Side-chain chemistry at the interface of a minibinder and an archaeal hydrolase

A surface that mixes methionine, leucine and isoleucine with glutamate, lysine and asparagine poses a chemical problem: a binder must cover the nonpolar groups without stranding polar ones away from water. The target, a HAD family hydrolase from a Candidatus Bathyarchaeota archaeon, presents such a surface to an 84-residue minibinder. All structures and binding outcomes here are predictions, with no affinity measurements behind them.

Target sequence: MPRMIRWRIDLMDAIVVDIDDTIIDTERRRHAAWCRVLGREIPRQEVESQGSWEILRKYAFSNRKVWEKFWMLTLCIEEGGVDLIELDRPIPHASKVLQNWSKNYKLIYLTGRTENMRQLTLDELGKFGFPTHKADLEMFTLNDWMNYFSSQSSAVETRSMLFSKILKRYNVIRVVDDYPDFFAAYRKHPVPDKVGMLRKNRFSPQDYLANGATRVVENWIQLSVQ

Starting binder sequence: MTKEELLRRARRRFRRFKASGGDQGLFWDLYMAVIETSVDDAAVALYRASRRLERNATDPAKRAEILREMDEIFRRFERALRAR

In silico complex, binder last:
Amino acid sequence: MPRMIRWRIDLMDAIVVDIDDTIIDTERRRHAAWCRVLGREIPRQEVESQGSWEILRKYAFSNRKVWEKFWMLTLCIEEGGVDLIELDRPIPHASKVLQNWSKNYKLIYLTGRTENMRQLTLDELGKFGFPTHKADLEMFTLNDWMNYFSSQSSAVETRSMLFSKILKRYNVIRVVDDYPDFFAAYRKHPVPDKVGMLRKNRFSPQDYLANGATRVVENWIQLSVQ
Amino acid sequence: MTKEELLRRARRRFRRFKASGGDQGLFWDLYMAVIETSVDDAAVALYRASRRLERNATDPAKRAEILREMDEIFRRFERALRAR
């Protein structure tokens, strides 16, 4: 008899959803943070079409101090970063879809935002109409973030470890994320529905599928039909 | 590493930081030791206090005041870590 079969059957069904650039558009906040840290304006297009490592390499020659300042600001460790949260915008239709899913599933937000942002994040989710009362919010510690910064290869491992903690508590039937690399973390686990939320300015559907997404959608309207 | 070992490391680094009069390099050693404990509220409070030290680099009285505030932040950190 399999050792795991009984406790797996008792677990509540859940959906795991990423926050930044999956349900909340943070491009404006990241752009403002880069301009502040670099001490100059950069085109919005740079932030829209590239990752933060690419921007750091191009405009700061991979300077570690600039990298740290950017994240201290965007993770609201630096007090000035709190004001930048007002630049965030909800991604269209996401709140309606998640409200509908919350009728039958436990919702779990899994985010790379750090624990110091917990109340700020709950306030933002509530302001944008996302479910918060019956949902869980799983966040990185600052130590998790430092492991993430140590190399890009460790980002998938950190995400996988946090995801596996959720799997101990819930039967996860779906995960939704905008970042293709994180599907390498999710494919290590038997989640039947691994949904890539396409960031068409940066990625192609194949970027998600190659890393283990089971399907790719262009917007939240495509997920409104369950 | 045990909770007590983490606390001893953080204490040692805090003492060195304080003895230096708030040296920024020693602050980063302290900061890394504190984030390792996952008491993130304390890490953020210490970071913000260190930024105030930098902004007051030429005001010894204000720097002394900020360092005393950091003593209280660190005592709260110790209590929080022991309670976990």
């Amino acid at each position: 008899m399999p050792r795991m079969i009984r406790w797996r059957i008792d677990l509540m069904d859940a959906i795991v959803v990423d926050i930044d650039d999956t349900i909340i558009d943070t491009e404006r906040r990241r752009h403002a943070a880069w301009c502040r840290v670099l001490g100059r304006e950069i085109p919005r297009q740079e932030v829209e079409s590239q990752g933060s490592w690419e921007i750091l390499r191009k405009y700061a020659f991979s300077n570690r101090k600039v990298w740290e300042k950017f994240w201290m600001l965007t993770l609201c460790i630096e007090e000035g970063g709190v004001d930048l949260i007002e630049l965030d915008r909800p991604i269209p239709h996401a709140s309606k879809v998640l409200q509908n899913w919350s009728k039958n599933y436990k919702l779990i937000y899994l985010t790379g935002r750090t624990e110091n942002m917990r109340q700020l994040t709950l306030d933002e989710l509530g302001k944008f109409g996302f479910p918060t009362h019956k949902a869980d919010l799983e966040m990185f510690t600052l130590n998790d973030w430092m492991n993430y910064f140590s190399s890009q290869s460790s980002a998938v491992e950190t995400r996988s470890m946090l995801f596996s903690k959720i799997l101990k508590r819930y039967n996860v039937i779906r995960v939704v994320d905008d970042y293709p690399d994180f599907f390498a973390a999710y494919r290590k686990h038997p989640v039947p529905d691994k949904v890539g939320m396409l960031r068409k300015n940066r990625f192609s559907p194949q970027d998600y599928l190659a890393n283990g997404a089971t399907r790719v959608v262009e917007n939240w309207i495509q997920l409104s039909v369950q | 590493m045990t909770k007590e070992e983490l606390l001893r490391r953080a204490r040692r680094r805090f003492r060195r930081f304080k003895a230096s009069g708030g040296d920024q390099g020693l602050f980063w050693d302290l900061y890394m030791a504190v984030i390792e404990t996952s008491v993130d509220d304390a890490a953020v409070a210490l970071y913000r206090a260190s930024r105030r030290l930098e902004r007051n680099a030429t005001d010894p009285a204000k720097r002394a005041e900020i360092l005393r505030e950091m003593d209280e932040i660190f005592r709260r950190f110790e209590r929080a870590l022991r309670a976990r």

Initially, Trp28 and Tyr31 on the binder's second helix lie against target Met72, while Met32 and Ile35 meet target Met146. The third helix runs from target Leu142 to the loop spanning Cys76 to Glu79. Every mutation is in the binder, and each mutant is made from and compared with the current lead, at first the starting design.

1. In a word, the prediction for p.Ala43Phe is worse. Ala43, on the third helix, only grazes target Leu142, and the phenylalanine mutant yields no reliable bound structure. The ring may lack room among its present neighbours. The starting design remains the current lead.

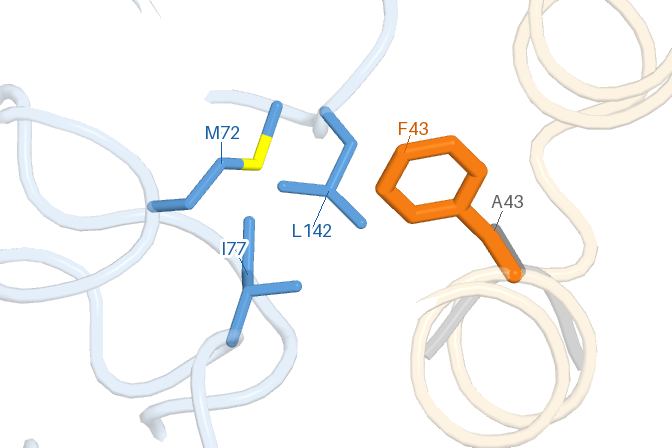
The p.Ala43Phe site, with the old side chain in gray, the new in orange, and target Met72, Ile77 and Leu142 in blue. Only one of the repeated predictions is pictured each time, with dashes for its possible hydrogen bonds; the text goes by what most predictions agree on, which may be fewer bonds.

2. For the p.Arg48Lys mutant, the interface is predicted to bind far worse. Arg48, on the third helix, hydrogen-bonds to the backbone of target Cys76 and Ile77 and rests against Glu79. Lysine keeps the charge but gives no dependable pose, suggesting that the reach and hydrogen-bonding geometry of the guanidinium group matter. The mutation is dropped.

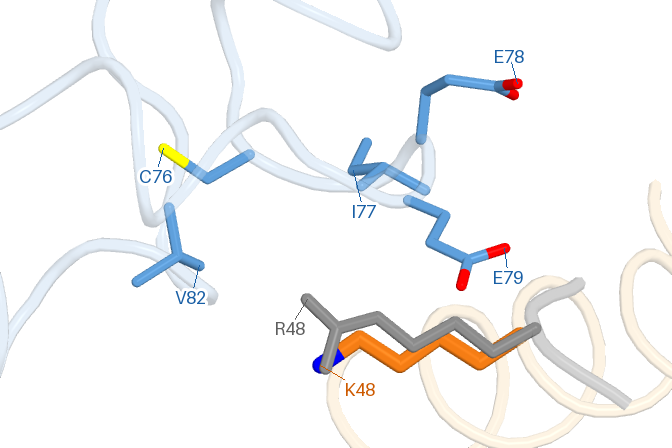
The p.Arg48Lys site beside target Cys76, Ile77, Glu78 and Glu79.

3. The p.Ser38Tyr mutant is expected to bind about as well as the current lead. Ser38, in the loop between the binding helices, touches target Thr141; tyrosine keeps this contact and adds a hydrogen bond to Asn143. Binder Asp40, however, leaves Thr141, and binder Tyr47 loses its hydrogen bond to target Glu78. Gains and losses may cancel, and serine stays.

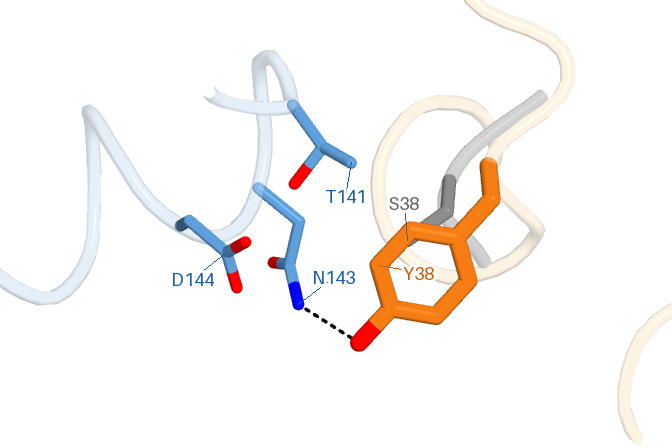
The p.Ser38Tyr site with target Thr141, Asn143 and Asp144.

4. For p.Asp40Asn with p.Asp41Pro, the computed binding outlook is strongly negative. Early in the third helix, Asp40 contacts target Thr141 and hydrogen-bonds to the Leu142 backbone, while Asp41 brushes Asn116. The mutant cannot be placed with confidence. Lost charge or proline's backbone constraint could be responsible, and neither mutation is kept.

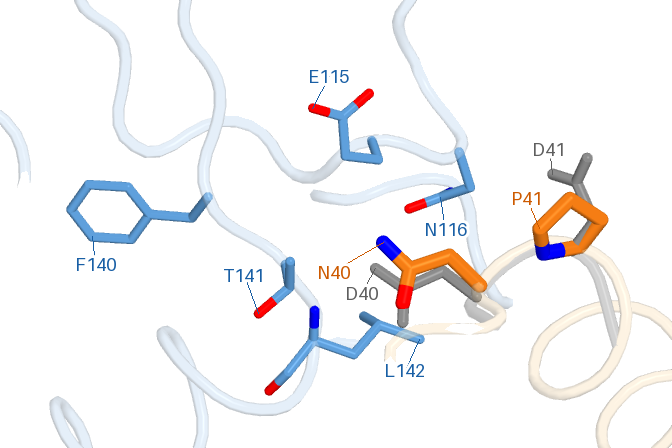
The p.Asp40Asn and p.Asp41Pro mutant laid onto the earlier pose, near target Asn116, Thr141 and Leu142.

5. The mutant combining p.Asp41Met and p.Tyr47Lys is modelled as a severely compromised binder. Asp41 is peripheral, whereas Tyr47, on the same helix, lies against target Met72 and Ile77 and hydrogen-bonds to Glu78. No credible pose emerges. Losing the ring's broad surface is the likelier cause, although the pairing prevents a firm assignment. Both are discarded.

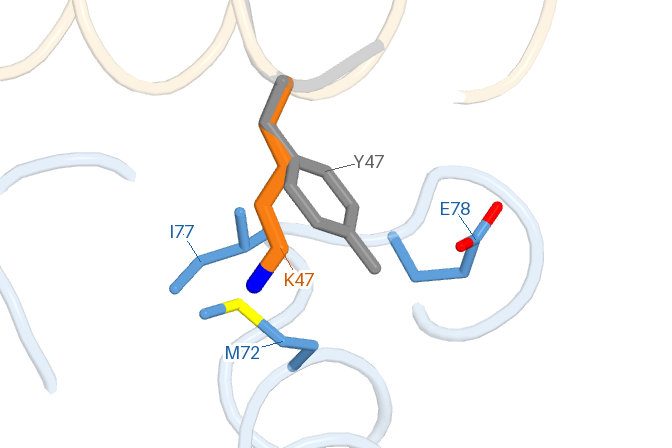
The p.Tyr47Lys mutation laid onto the earlier pose, with target Met72, Ile77 and Glu78.

6. The prediction for p.Tyr31Phe with p.Thr58Ser is, in a word, better. Phe31 meets target Met72 as tyrosine did, and binder Ile35 gains contact with target Asn143. Loop position 58 has no persistent target contact with either residue. Removing a hydroxyl may suit the nonpolar environment of Met72, but neither mutation is tested alone. This mutant becomes the current lead.

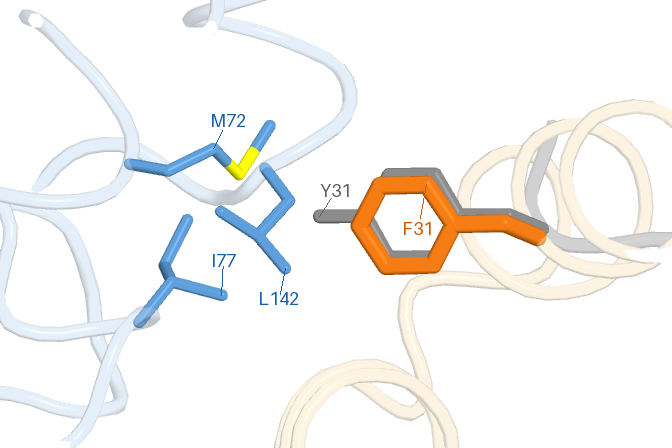
The p.Tyr31Phe site with target Met72, Ile77 and Leu142.

7. With p.Phe31Gln, the interface is expected to bind worse. Glutamine gives up the contact with target Met72 and finds no lasting partner. Binder Ser38 and Asp40 pick up target Thr141 and Glu115, respectively, apparently without compensating. Position 31 seems to favor a hydrophobic side chain, and Phe31 is retained.

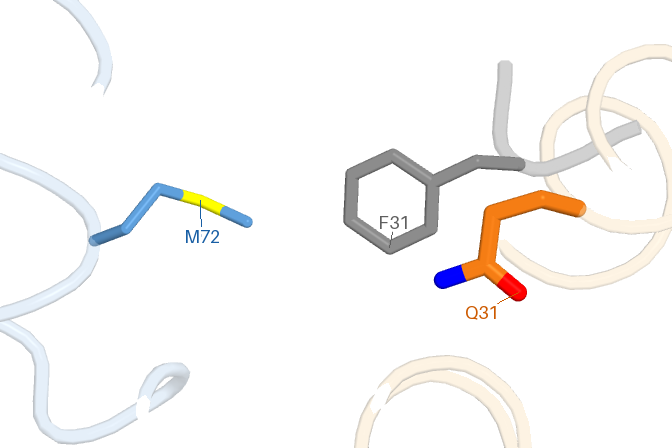
The p.Phe31Gln site facing target Met72.

8. The p.Arg48His mutant is a far worse predicted binder than the current lead. Arginine's hydrogen bonds to the backbone of target Cys76 and Ile77 give way to an uncertain pose. Histidine, shorter and mostly neutral, is probably a poor substitute against this acidic loop. Arg48 stays.

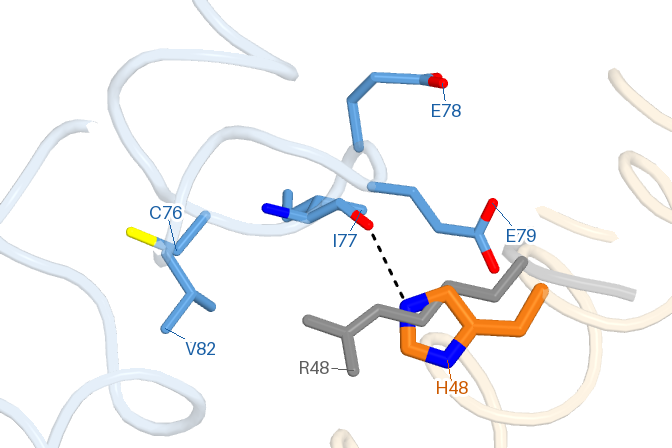
The p.Arg48His site beside target Cys76, Ile77, Glu78 and Glu79.

9. For p.Ile35Val, the computed binding outlook is neutral. Valine touches target Leu142 and Asn143 just as isoleucine does, while binder Phe31 gains target Met146 and binder Arg51 settles against target Glu78. The extra methyl group appears dispensable, but the current lead is unchanged.

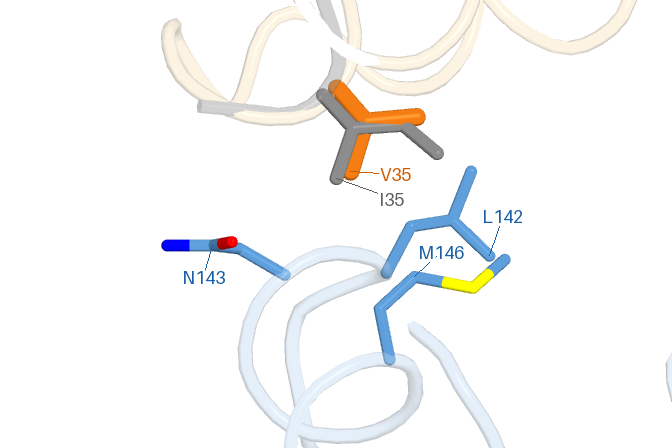
The p.Ile35Val site with target Leu142, Asn143 and Met146.

10. Mutant p.Ile35Ala behaves in the model as an improved binder. Alanine keeps target Leu142 and exchanges Asn143 for Met146, and binder Phe31 now reaches Leu142 too. A small side chain may let the second helix sit closer, and alanine also favors helical structure more than isoleucine or valine does. The mutation is carried forward.

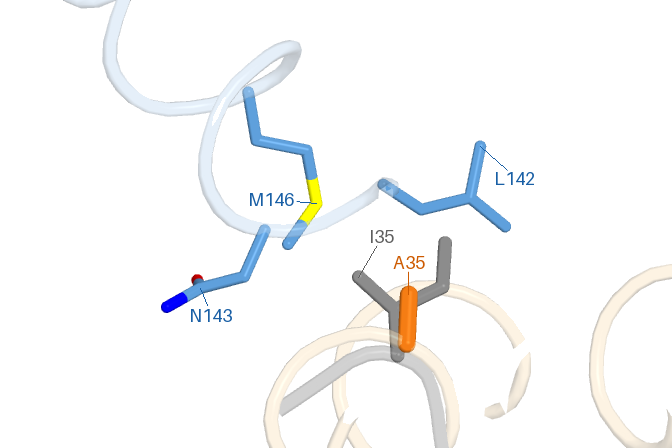
The p.Ile35Ala site with target Leu142, Asn143 and Met146.

11. Summed up briefly, the prediction for p.Trp28Phe with p.Asp40Asn is far worse. Trp28 lies against target Glu68 and Met72, whereas the smaller Phe28 meets Met146 instead. Asn40 still touches target Leu142 but loses the backbone hydrogen bond and trades Thr141 for Asn116. Neighbouring contacts also rearrange. Either mutation could account for the decline, and both are dropped.

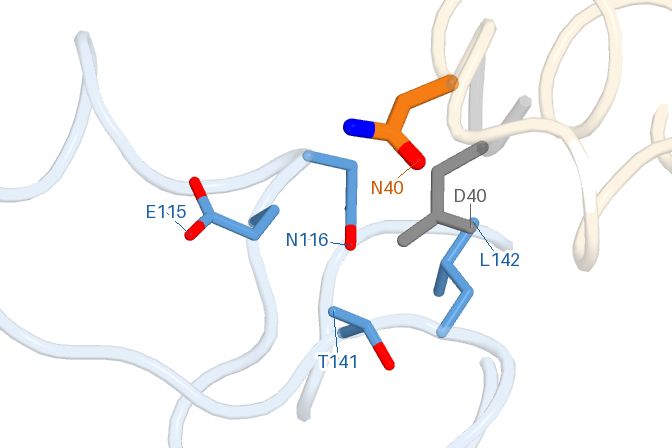
The p.Asp40Asn site with target Glu115, Asn116, Thr141 and Leu142.

12. For the mutant carrying p.Met32Gln and p.Ala43Phe, the interface is predicted to bind better. Gln32 preserves the contact with target Met146. Where Ala43 scarcely reached Leu142, Phe43 spans target Met72, Ile77, Leu142 and Met146, and binder Trp28 shifts from Met72 toward Met146 and Phe149. The contrast with mutant 1 suggests that intervening changes, perhaps Ala35, make room for the ring, although Gln32 may also contribute. Both mutations enter the current lead.

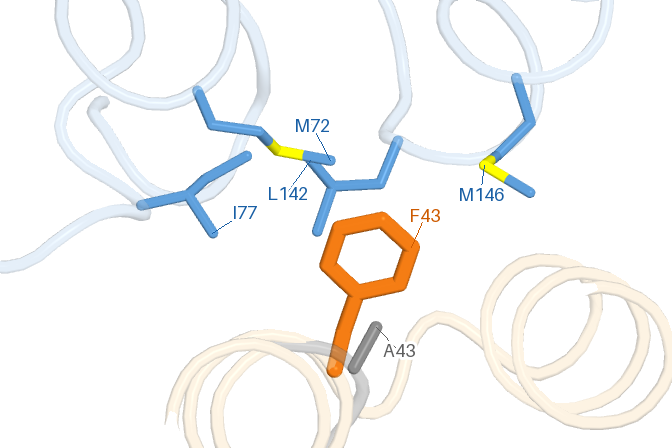
The p.Ala43Phe site with target Met72, Ile77, Leu142 and Met146.

13. The p.Glu36Gly mutant is expected to be a much worse binder than the current lead. Glu36, on the second helix, only skims target Asn143, yet the mutant has no trustworthy pose. So slight a contact does not explain the result; glycine's flexibility may destabilize the helix. Glu36 is kept.

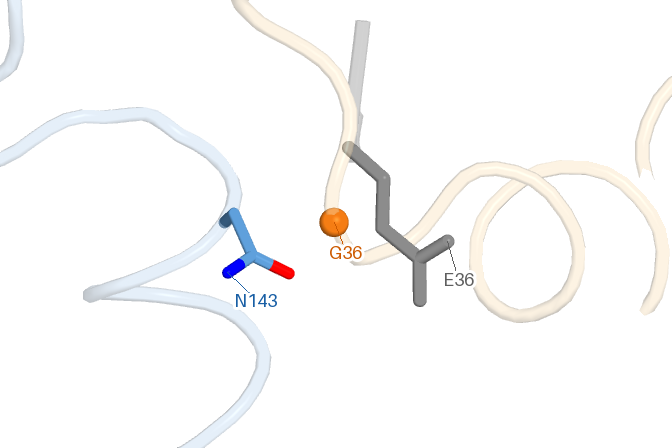
The p.Glu36Gly site near target Asn143.

14. For p.Ala35Ile, the computed binding outlook is strongly negative. Ala35 now rests on target Asn143, and restoring the original isoleucine leaves the complex poorly defined. Because isoleucine was tolerated earlier, the likely explanation is crowding in the repacked interface, which now includes Phe43. Alanine remains.

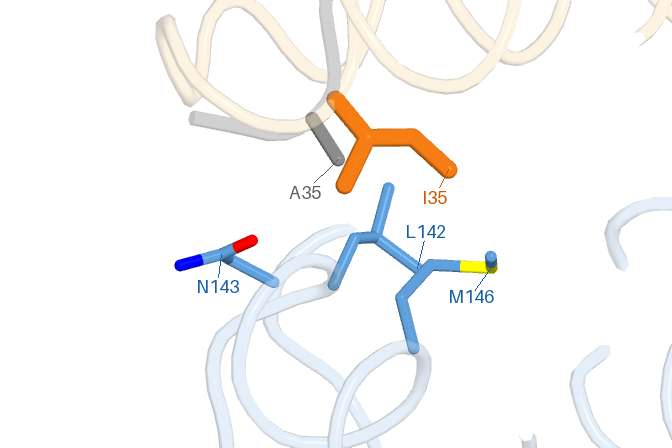
The p.Ala35Ile site with target Leu142, Asn143 and Met146.

15. Mutant p.Phe31Leu is modelled as an improved binder. Phe31 touches target Met72 and Met146; leucine keeps only Met146. Meanwhile, binder Trp28 regains Met72, Gln32 hydrogen-bonds to target Asn143, and Ala35 recovers target Leu142. A smaller side chain that remains hydrophobic, unlike glutamine, seems to let its neighbours fit better. This mutant becomes the current lead.

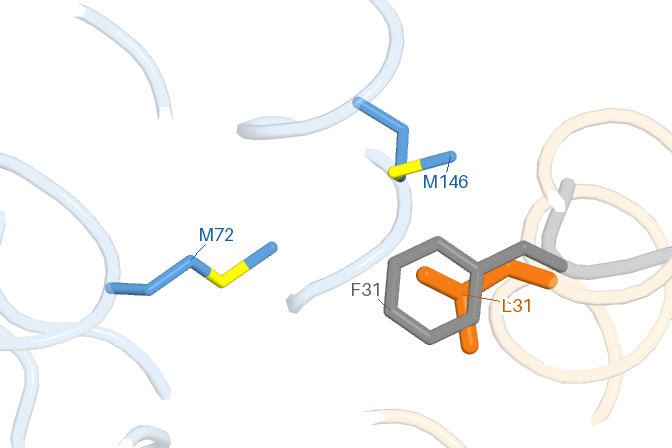
The p.Phe31Leu site with target Met72 and Met146.

16. Put briefly, the prediction for p.Arg48His in this background is far worse. Histidine preserves arginine's hydrogen bond to the backbone of target Ile77 and adds contact with Glu79. However, binder Asp40 loses target Asn116, Val44 loses Ile77, and Tyr47 loses a hydrogen bond to target Glu68. The shorter side chain may hold its bond at the expense of the third helix's placement. Arg48 is retained.

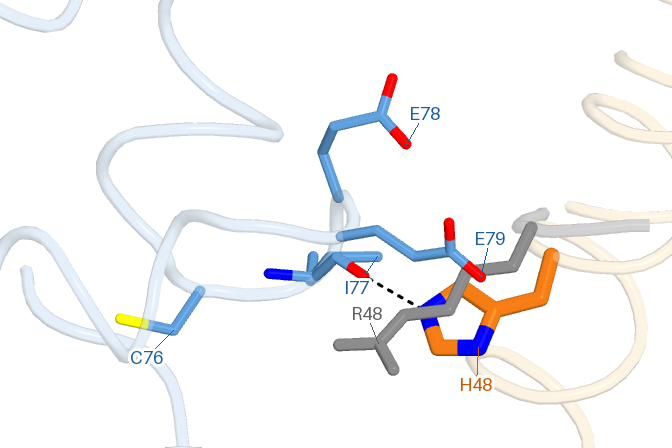
The p.Arg48His site with target Cys76, Ile77, Glu78 and Glu79.

The best design overall is mutant 15, which differs from the start by p.Tyr31Leu, p.Met32Gln, p.Ile35Ala, p.Ala43Phe and p.Thr58Ser. It is predicted to bind far better than the starting design, and its interface is modelled with confidence.

Final binder sequence: MTKEELLRRARRRFRRFKASGGDQGLFWDLLQAVAETSVDDAFVALYRASRRLERNASDPAKRAEILREMDEIFRRFERALRAR

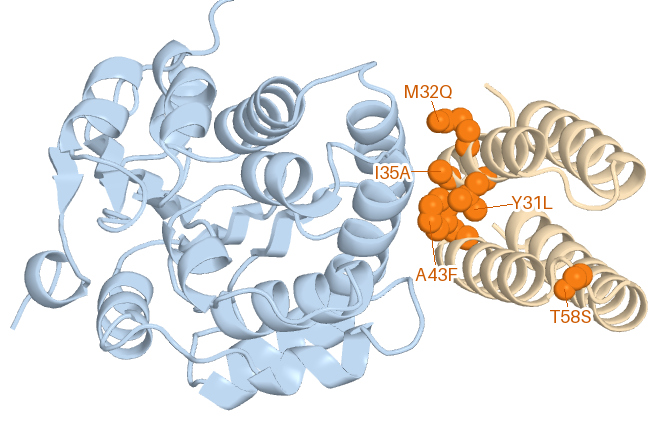
The final complex, with the target in pale blue, the binder in pale orange, and side chains that differ from the start as orange spheres.

Against this target, the predictions favor closely fitted coverage of its Met72, Ile77, Leu142 and Met146. The binder supplies this through aromatic Trp28, Phe43 and Tyr47, supported by Val44, a modest hydrophobic residue at position 31 and a small one at 35. Phe43 is favored only in the later background, alongside Ala35 and Gln32.

Around this core, the predictions favor arginine at binder position 48, bonding to the backbone of target Ile77. Binder Gln32 and Tyr47 hydrogen-bond to target Asn143 and Glu68, while binder Arg51 and Glu54 form salt bridges with target Glu78 and Lys65, although these bridges are untested by mutation. The predictions argue against lysine or histidine at 48, glutamine at 31, glycine at 36, and isoleucine at 35 in the repacked core. They also suggest preserving Trp28, Asp40 and Tyr47, with less certainty, since these are replaced only in double mutants.